# Redesigning a minibinder against SecB

The target is the preprotein translocase subunit SecB from Bacillota: MKEAKVTIGATNIKTFKYENSFAAKQGDPLKMAVKTQMAVRLNPEAPTTAMVLVKFETSDEEKKIMAMELETVTPVSVSTFVDNLDDVIKKKYFPQIMMAVNEKIRIASTVVGLNIQTPPVTFMYTEDAE

The starting binder has 69 residues: NDDDDHIIVELESVEESDDDYIIYRFRFPGGSAIVRLNKDDGIIEQDLTIRNPNDFYLFLFFFEYLKLQ

Computed backbone of the complex, before any changes:
Amino acid sequence: MKEAKVTIGATNIKTFKYENSFAAKQGDPLKMAVKTQMAVRLNPEAPTTAMVLVKFETSDEEKKIMAMELETVTPVSVSTFVDNLDDVIKKKYFPQIMMAVNEKIRIASTVVGLNIQTPPVTFMYTEDAE
Amino acid sequence: NDDDDHIIVELESVEESDDDYIIYRFRFPGGSAIVRLNKDDGIIEQDLTIRNPNDFYLFLFFFEYLKLQ
Repeated sequence: MKEAKVTIGATNIKTFKYENSFAAKQGDPLKMAVKTQMAVRLNPEAPTTAMVLVKFETSDEEKKIMAMELETVTPVSVSTFVDNLDDVIKKKYFPQIMMAVNEKIRIASTVVGLNIQTPPVTFMYTEDAE
Repeated sequence: NDDDDHIIVELESVEESDDDYIIYRFRFPGGSAIVRLNKDDGIIEQDLTIRNPNDFYLFLFFFEYLKLQ
């Protein structure tokens, strides 16, 4: 039995858009909407390859924070043919690809002057609070 | 002191709406988030409420959460 080896290539920024707002106030809650979507494109001429596209975008109704849009492309290859490679990538490799996209979001943010260091995050479940 | 640097993100609930969506509710210092994952197309929509505009990067924690799952 041999499983296909999946290689996740380098994630590159395809587009980046940014608009900064200057009206943010401290103390009042700020509302921001974020949308992330992934599409996988197969290549019939090279069936062991795929291109993963991720689009990330933000919005805020009050225009008090910022608007950012980022699109990335990530090549993926497999060592042997895999049926439904697009589904395999979406179901098994989505988190790994999104971590690479997150890094690009952090880098793009510093380019526009958002030098934000995120501390490590610990997750806690309400049911686990004993 | 290393543990003092962590941001605690609490998962308050996970609800499966109809057959199409999973809705996660998170709380953290300075804010909260509602995350909707569409199971059919994989689109993720997050509604963040934050007190400090510099905390916008906290939308990233959901992907770290998914990595741990």

The binder grips the target with two strands and a helix. Its first strand pairs with the target backbone from Pro120 to Thr126, and its fourth pairs with target Leu30 to Thr36. Its helix lies against a largely nonpolar surface that includes target Val34, Phe94, Met98, Ile116 and Phe123.

Every structure and binding outcome here is computed, and none has been measured. Each trial makes replacements in the reference, the best binder so far, which is initially the starting sequence.

## Trial 1

When His6Leu, Glu45Val and Gln46Trp are applied, binding is predicted to weaken greatly, and the reference stays. Leu6 packs along target Pro120 to Thr122 but cannot make histidine's hydrogen bond to Thr122. Val45 settles against target Lys35, and Trp46 against Val34 and Thr36. Binder Phe63 loses its own contact with Thr36, so the bulky indole may be crowding the helix.

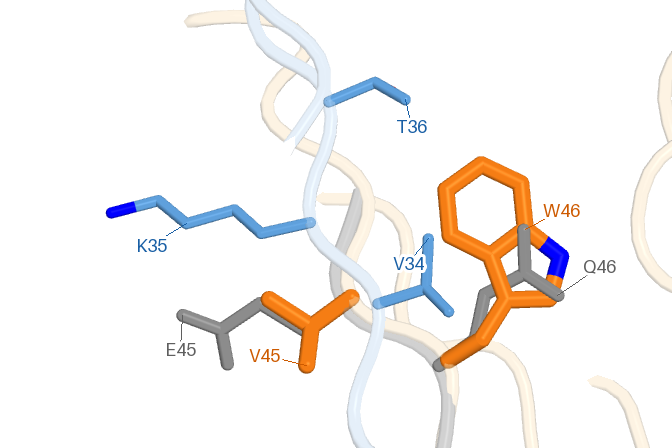
Gln46Trp and Glu45Val beside target Val34, Lys35 and Thr36, with old side chains gray, new ones orange and target residues blue. Each close-up shows one of several predicted models, with close polar atoms joined by dashes; the discussion ignores those that don't recur across predictions.

## Trial 2

The Glu12Asp, Leu48Arg, Arg51Met mutant shows sharply diminished predicted binding and is set aside. Asp12 remains peripheral, and Met51 rests on target Gly27 and Pro29. Arg48 keeps its backbone pairing with target Met32, but binder Phe56 loses Met32 and Met66, and binder Phe59 loses Ile105. A charge beside this nonpolar patch plausibly disturbs the helix packing.

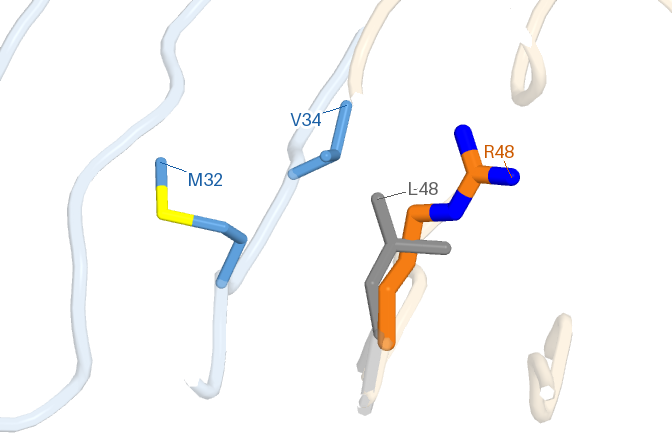
Leu48Arg near target Met32 and Val34.

## Trial 3

The Gly42Leu, Ile50Phe, Lys67Ala variant is predicted to bind better and becomes the reference. Where glycine hardly reached the target, Leu42 pairs with the backbone of Met38 and packs against Met38, Lys90 and Phe94. Phe50 keeps its pairing with target Leu30 and adds ring contacts to Leu30, Met32 and Ile65. Ala67 largely releases target Pro95. Anchoring both ends of the fourth strand is a likely explanation, though the contributions cannot be separated.

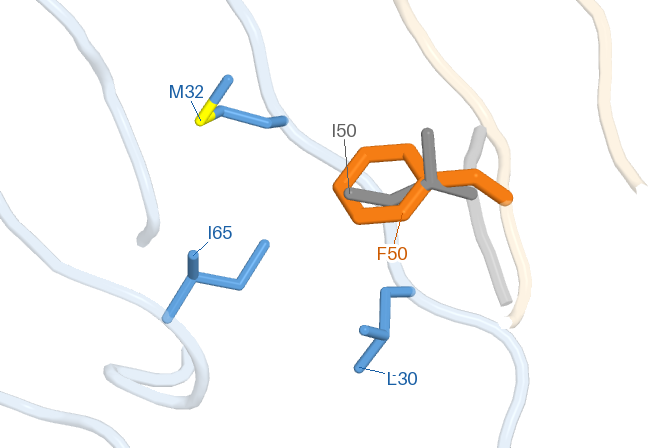
Ile50Phe with target Leu30, Met32 and Ile65.

## Trial 4

Adding Pro53Phe and Tyr57Ile should make little difference to predicted binding, so neither is kept. At the start of the helix, Phe53 trades target Ala24 and Leu30 for Ile65, while Ile57 trades Ser109 and Ile116 for Thr118. One set of packing partners seems about as good as the other.

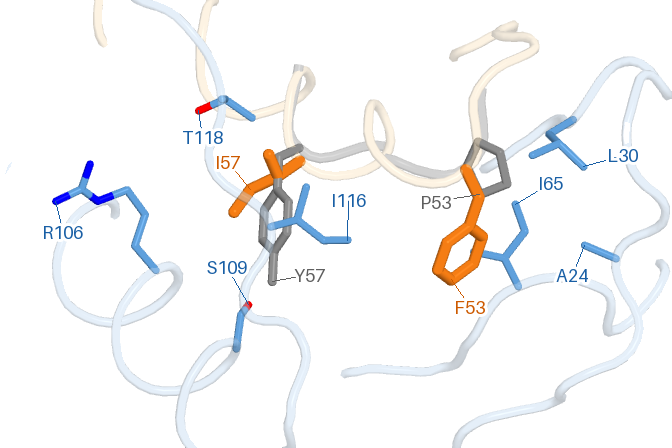
Tyr57Ile and Pro53Phe among target Leu30, Ile65, Ser109, Ile116 and Thr118.

## Trial 5

With Gln46Ile and Phe63Gln, binding is expected to strengthen, and both are carried forward. Ile46 retains the backbone pairing with target Val34, and its branched side chain suits a strand. Phe63 only packed against target Thr36, Met98 and Asn102. Gln63 still touches Met98 but hydrogen bonds to the other two, suggesting that this polar spot is better matched by an amide than by a ring.

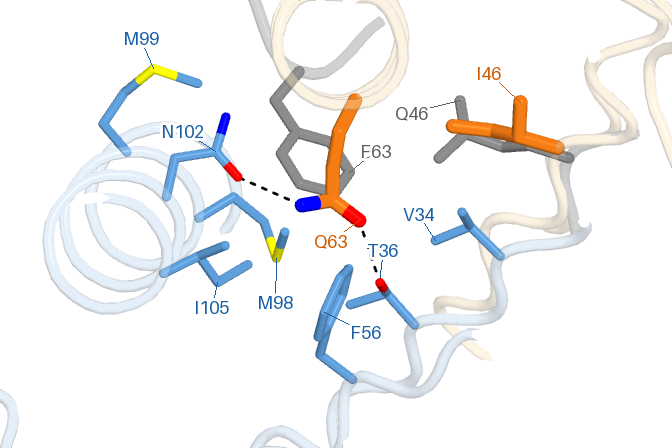
Phe63Gln and Gln46Ile with target Val34, Thr36, Met98 and Asn102.

## Trial 6

In the Ile8Val, Pro53Leu, Tyr57Phe mutant, predicted binding is about preserved, and the reference stands. The shorter Val8 holds target Met124 but loses Thr122. Leu53 moves from target Leu30 to Phe22, and Phe57 keeps Ile116 while exchanging Gln117 and Pro119 for Leu114. These conservative nonpolar changes appear to redistribute packing without improving it.

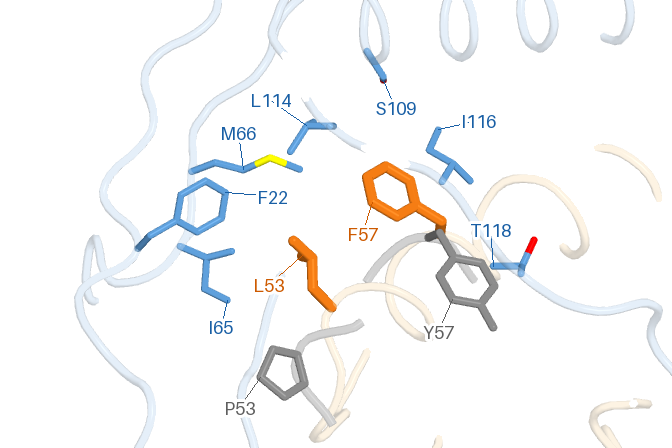
Tyr57Phe and Pro53Leu near target Phe22, Leu114 and Ile116.

## Trial 7

The Phe26Tyr, Ile46Val, Glu64Ser variant is predicted to bind worse and is dropped. Tyr26 still meets target Phe123, and Val46 still pairs with Val34. Ser64 gives up packing on target Met99 for a hydrogen bond to Asn102, while binder Leu60 loses Arg106. Two shortened side chains may leave the interface less well filled, but the contacts identify no clear cause.

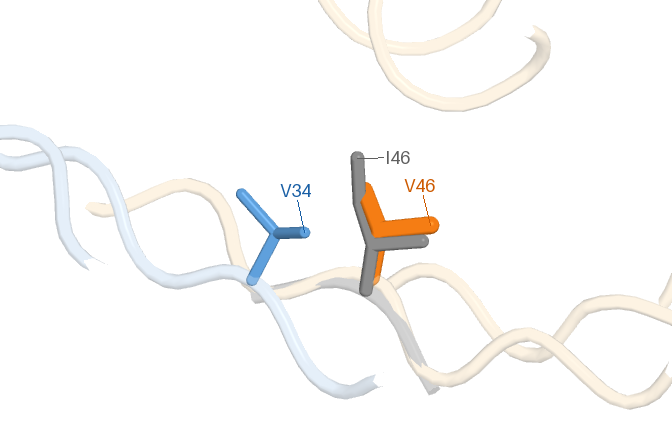
Ile46Val beside target Val34.

## Trial 8

Adding Arg51Met, Phe61Gln and Ala67Met leaves predicted binding much the same, and the reference is retained. Met51 replaces a hydrogen bond to target Gly27 with packing along that loop. Gln61 keeps target Val121 but loses Phe123, whereas Met67 spreads over Phe94, Pro95, Met98 and Met99. Gains and losses may cancel. Since Arg51Met is tolerated here, it is a less likely cause of the drop in trial 2.

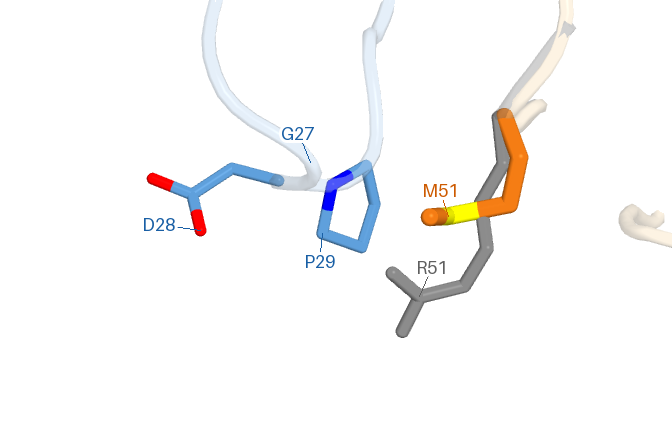
Arg51Met beside target Gly27, Asp28 and Pro29.

## Trial 9

When Leu48Tyr, Phe59Met and Phe62Tyr are applied, binding is expected to weaken, so the reference holds. Tyr48 keeps only the existing backbone pairing with target Met32. Met59 still touches target Val34 and Phe56 but no longer reaches Met32 or Ile105, and Tyr62 loses target Phe123. The flexible methionine probably fills this hydrophobic pocket less completely than a ring.

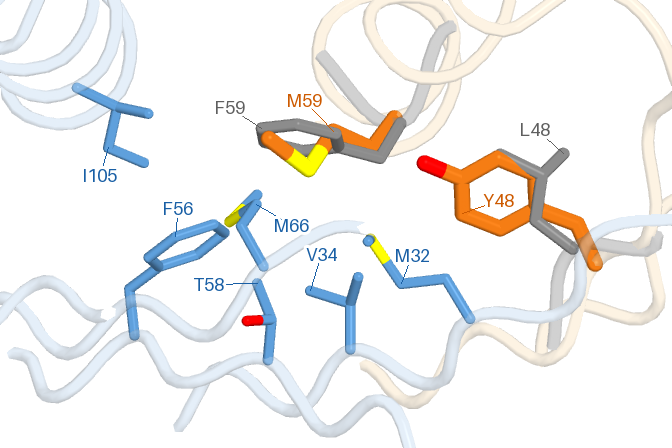
Phe59Met and Leu48Tyr among target Met32, Val34, Phe56 and Ile105.

## Trial 10

The Asp2Asn, Pro53Leu mutant has essentially unchanged predicted binding and is not adopted. Binder position 2 makes no lasting target contact with either side chain. Leu53 again swaps target Leu30 for Phe22. This is nearly a test of Pro53Leu alone, and suggests it matters little here.

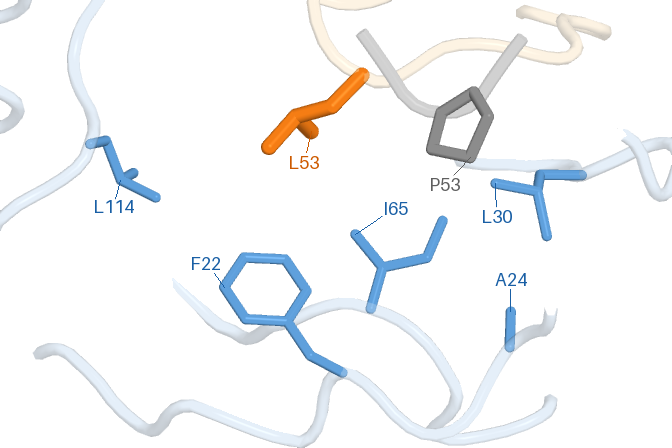
Pro53Leu near target Phe22 and Leu30.

## Trial 11

The Ile7Val, Asp47Gln, Leu58Glu variant binds worse in the prediction and is discarded. Val7 preserves the packing on target Pro119 and the pairing with Pro120 and Thr122. Gln47 stays marginal, and Glu58 loses leucine's slight contact with target Val121. Binder hydrogen bonds to target Gly27 and Asn102 also disappear. The direct changes are too small to explain the result, so the effect may be indirect.

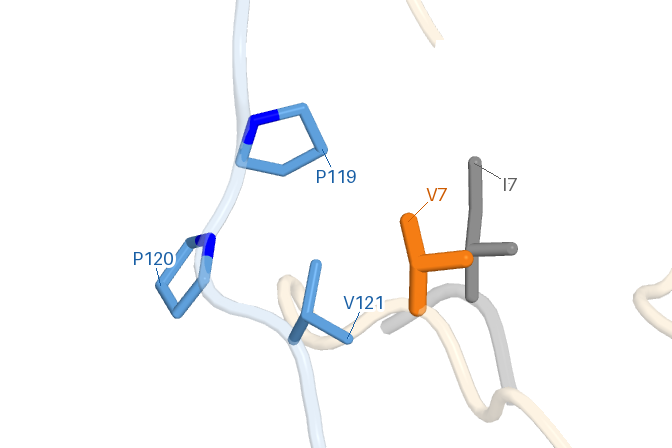
Ile7Val beside target Pro119, Pro120 and Val121.

## Trial 12

Adding Arg51Pro, Phe56Tyr and Ala67Gly is predicted to make binding weaker, and the reference remains. Pro51 loses the hydrogen bond to target Gly27 and the packing on Pro29. Gly67 loses target Met98 and is a poor helix former. Binder Tyr56 keeps target Met32, Met66, Leu114 and Ile116 and adds Ile65, but placing a hydroxyl in such nonpolar surroundings may be costly.

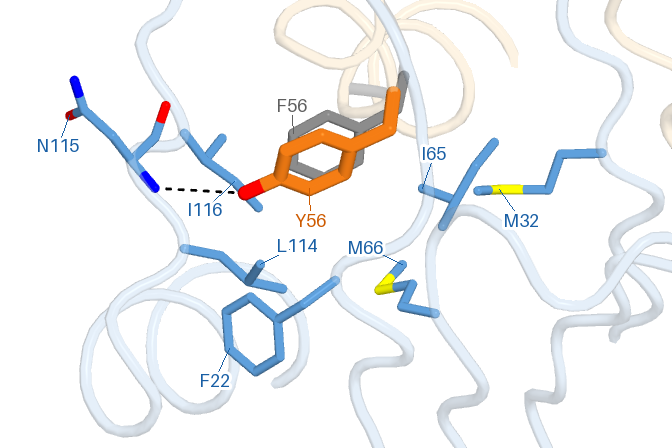
Phe56Tyr among target Met32, Ile65, Met66, Leu114 and Ile116.

## Trial 13

With Leu11Ile, Pro53Leu and Phe61Tyr, binding is expected to strengthen, and this becomes the reference. Ile11 extends leucine's packing on target Tyr125 to Phe123 and Met124, and pairs with Thr126 as well as Met124. Tyr61 keeps the ring contacts with target Val121 and Phe123 and adds hydrogen bonds to the backbone of Thr118 and Pro119. Binder Asn54 also gains a bond to the backbone of target Gln117. Leu53 scarcely touches the target and made little difference before, so the other two replacements are the likelier contributors.

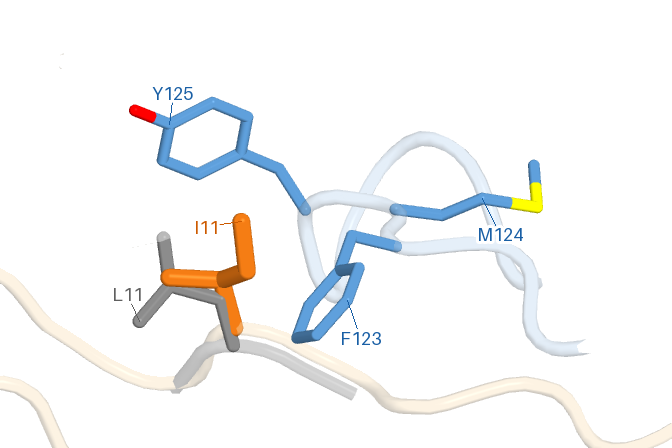
Leu11Ile against target Phe123, Met124 and Tyr125.

## Trial 14

In the Ile46Gln, Phe50Ser mutant, predicted binding is roughly preserved, and the reference is unchanged. Gln46 pairs with and packs against target Val34. Ser50 keeps the backbone pairing with target Leu30 but loses all the ring's packing on Leu30, Lys31, Met32 and Ile65. Binder Phe56 finds target Phe56, Met68 and Leu114, which may compensate. Neither Ile46 nor Phe50 appears indispensable in this background.

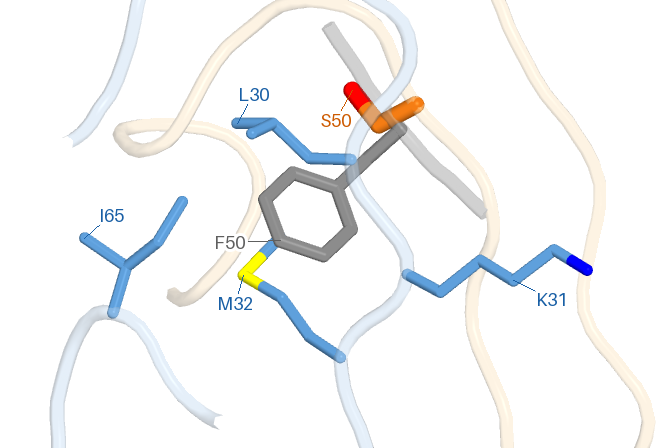
Phe50Ser with target Leu30, Lys31, Met32 and Ile65.

## Trial 15

The Leu42Ala, Ile46Leu, Leu48Phe variant is predicted to bind worse and is not kept. All three positions retain their backbone pairing, and Leu46 adds packing on target Val34. Ala42 touches target Lys90 and Phe94 but no longer packs against Met38. Losing that side-chain anchor could matter, as could the extra bulk of Phe48, which gains no target contact.

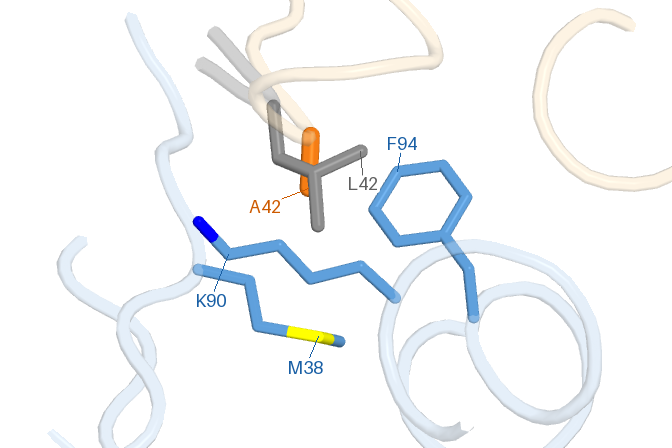
Leu42Ala near target Met38, Lys90 and Phe94.

## Trial 16

Adding Ile43His, Asn54His and Leu60Trp should weaken predicted binding, so the reference stays. His43 loses target Lys35 and hydrogen bonds to the Met38 backbone, while binder Leu42 loses its hold on Met38. His54 abandons target Gln117. Trp60 hydrogen bonds to target Asn102 but loses Ile105 and Arg106, suggesting that the indole fits against this helix less well than leucine.

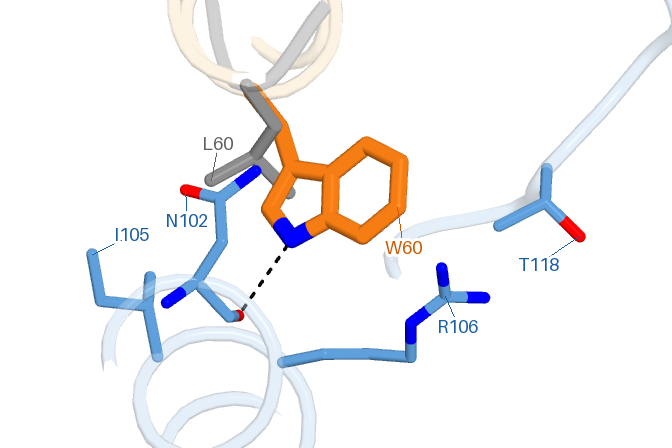
Leu60Trp beside target Asn102, Ile105 and Arg106.

## Trial 17

When Ile46Val, Phe56Leu and Phe59Tyr are applied, binding is expected to weaken, and the variant is set aside. Val46 pairs as before. Binder Leu56 keeps target Met32 and Met66 but exchanges Val34 for Ile65. Tyr59 retains target Val34, Phe56 and Ile105, with no hydrogen bond to the target for its hydroxyl. A smaller residue and a more polar one probably both suit this pocket poorly, although Val46 has also appeared in an earlier weaker prediction.

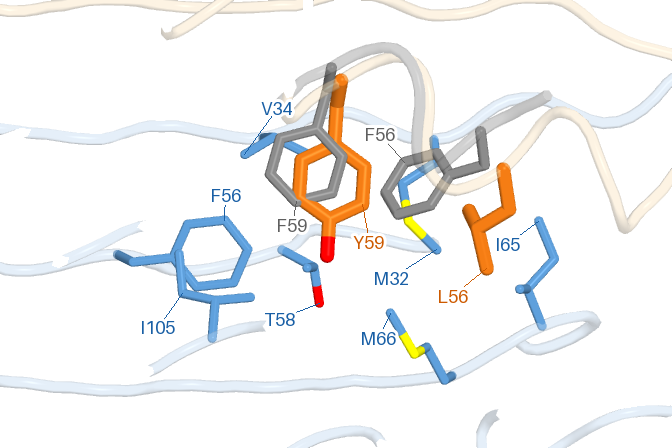
Phe59Tyr and Phe56Leu among target Met32, Val34, Phe56, Met66 and Ile105.

## Trial 18

The Ile7Arg, Leu48Phe, Gln63Ser mutant shows diminished predicted binding and is dropped. Arg7 keeps the strand pairing but shifts from target Pro119 to Val121. Phe48 packs on target Met32 as binder Phe50 loses it, perhaps through competition for space. Ser63 still hydrogen bonds to target Asn102 but loses Thr36 and Met98, apparently too short to span the site.

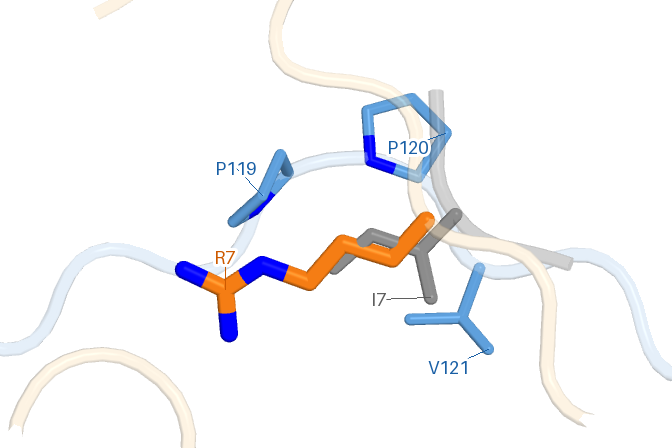
Ile7Arg beside target Pro119, Pro120 and Val121.

## The final design

The best design is the reference from trial 13: NDDDDHIIVEIESVEESDDDYIIYRFRFPGGSAIVRLNKDDLIIEIDLTFRNLNDFYLFLYFQEYLALQ

It carries Leu11Ile, Gly42Leu, Gln46Ile, Ile50Phe, Pro53Leu, Phe61Tyr, Phe63Gln and Lys67Ala. It is predicted to bind far better than the starting binder, with a confidently modelled interface.

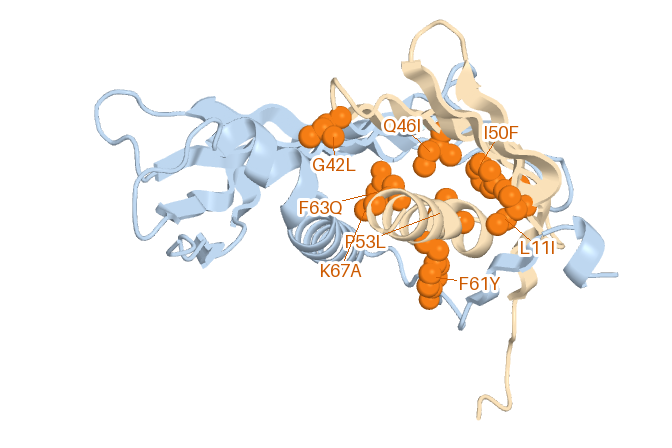
The whole final complex, with the target pale blue, the binder pale orange and side chains that differ from the start as orange spheres.

## What this target wants

The predictions favor backbone pairing on both sides, with binder positions 7 to 11 along target Pro120 to Thr126, and 42 to 50 along target Met38 to Leu30. Branched nonpolar residues suit binder positions 7, 9 and 11, and leucine at 42 covers target Met38.

In the binder helix, they favor phenylalanine at 56 and 59 for the hydrophobic pocket around target Met32, Val34, Met66 and Ile105, and leucine at 60. Polar groups seem useful where they have partners, as with Gln63 bridging target Thr36 and Asn102, and Tyr61 reaching the backbone of target Thr118 and Pro119. Binder positions 50, 53 and 57 appear more forgiving.

Because replacements came in groups, the cautions are inferences. The predictions disfavor charged or aromatic substitutes for binder Leu48, tryptophan at 46 or 60, valine at 46, tyrosine at 56 or 59, and trimming Leu42 or Gln63 to a short side chain.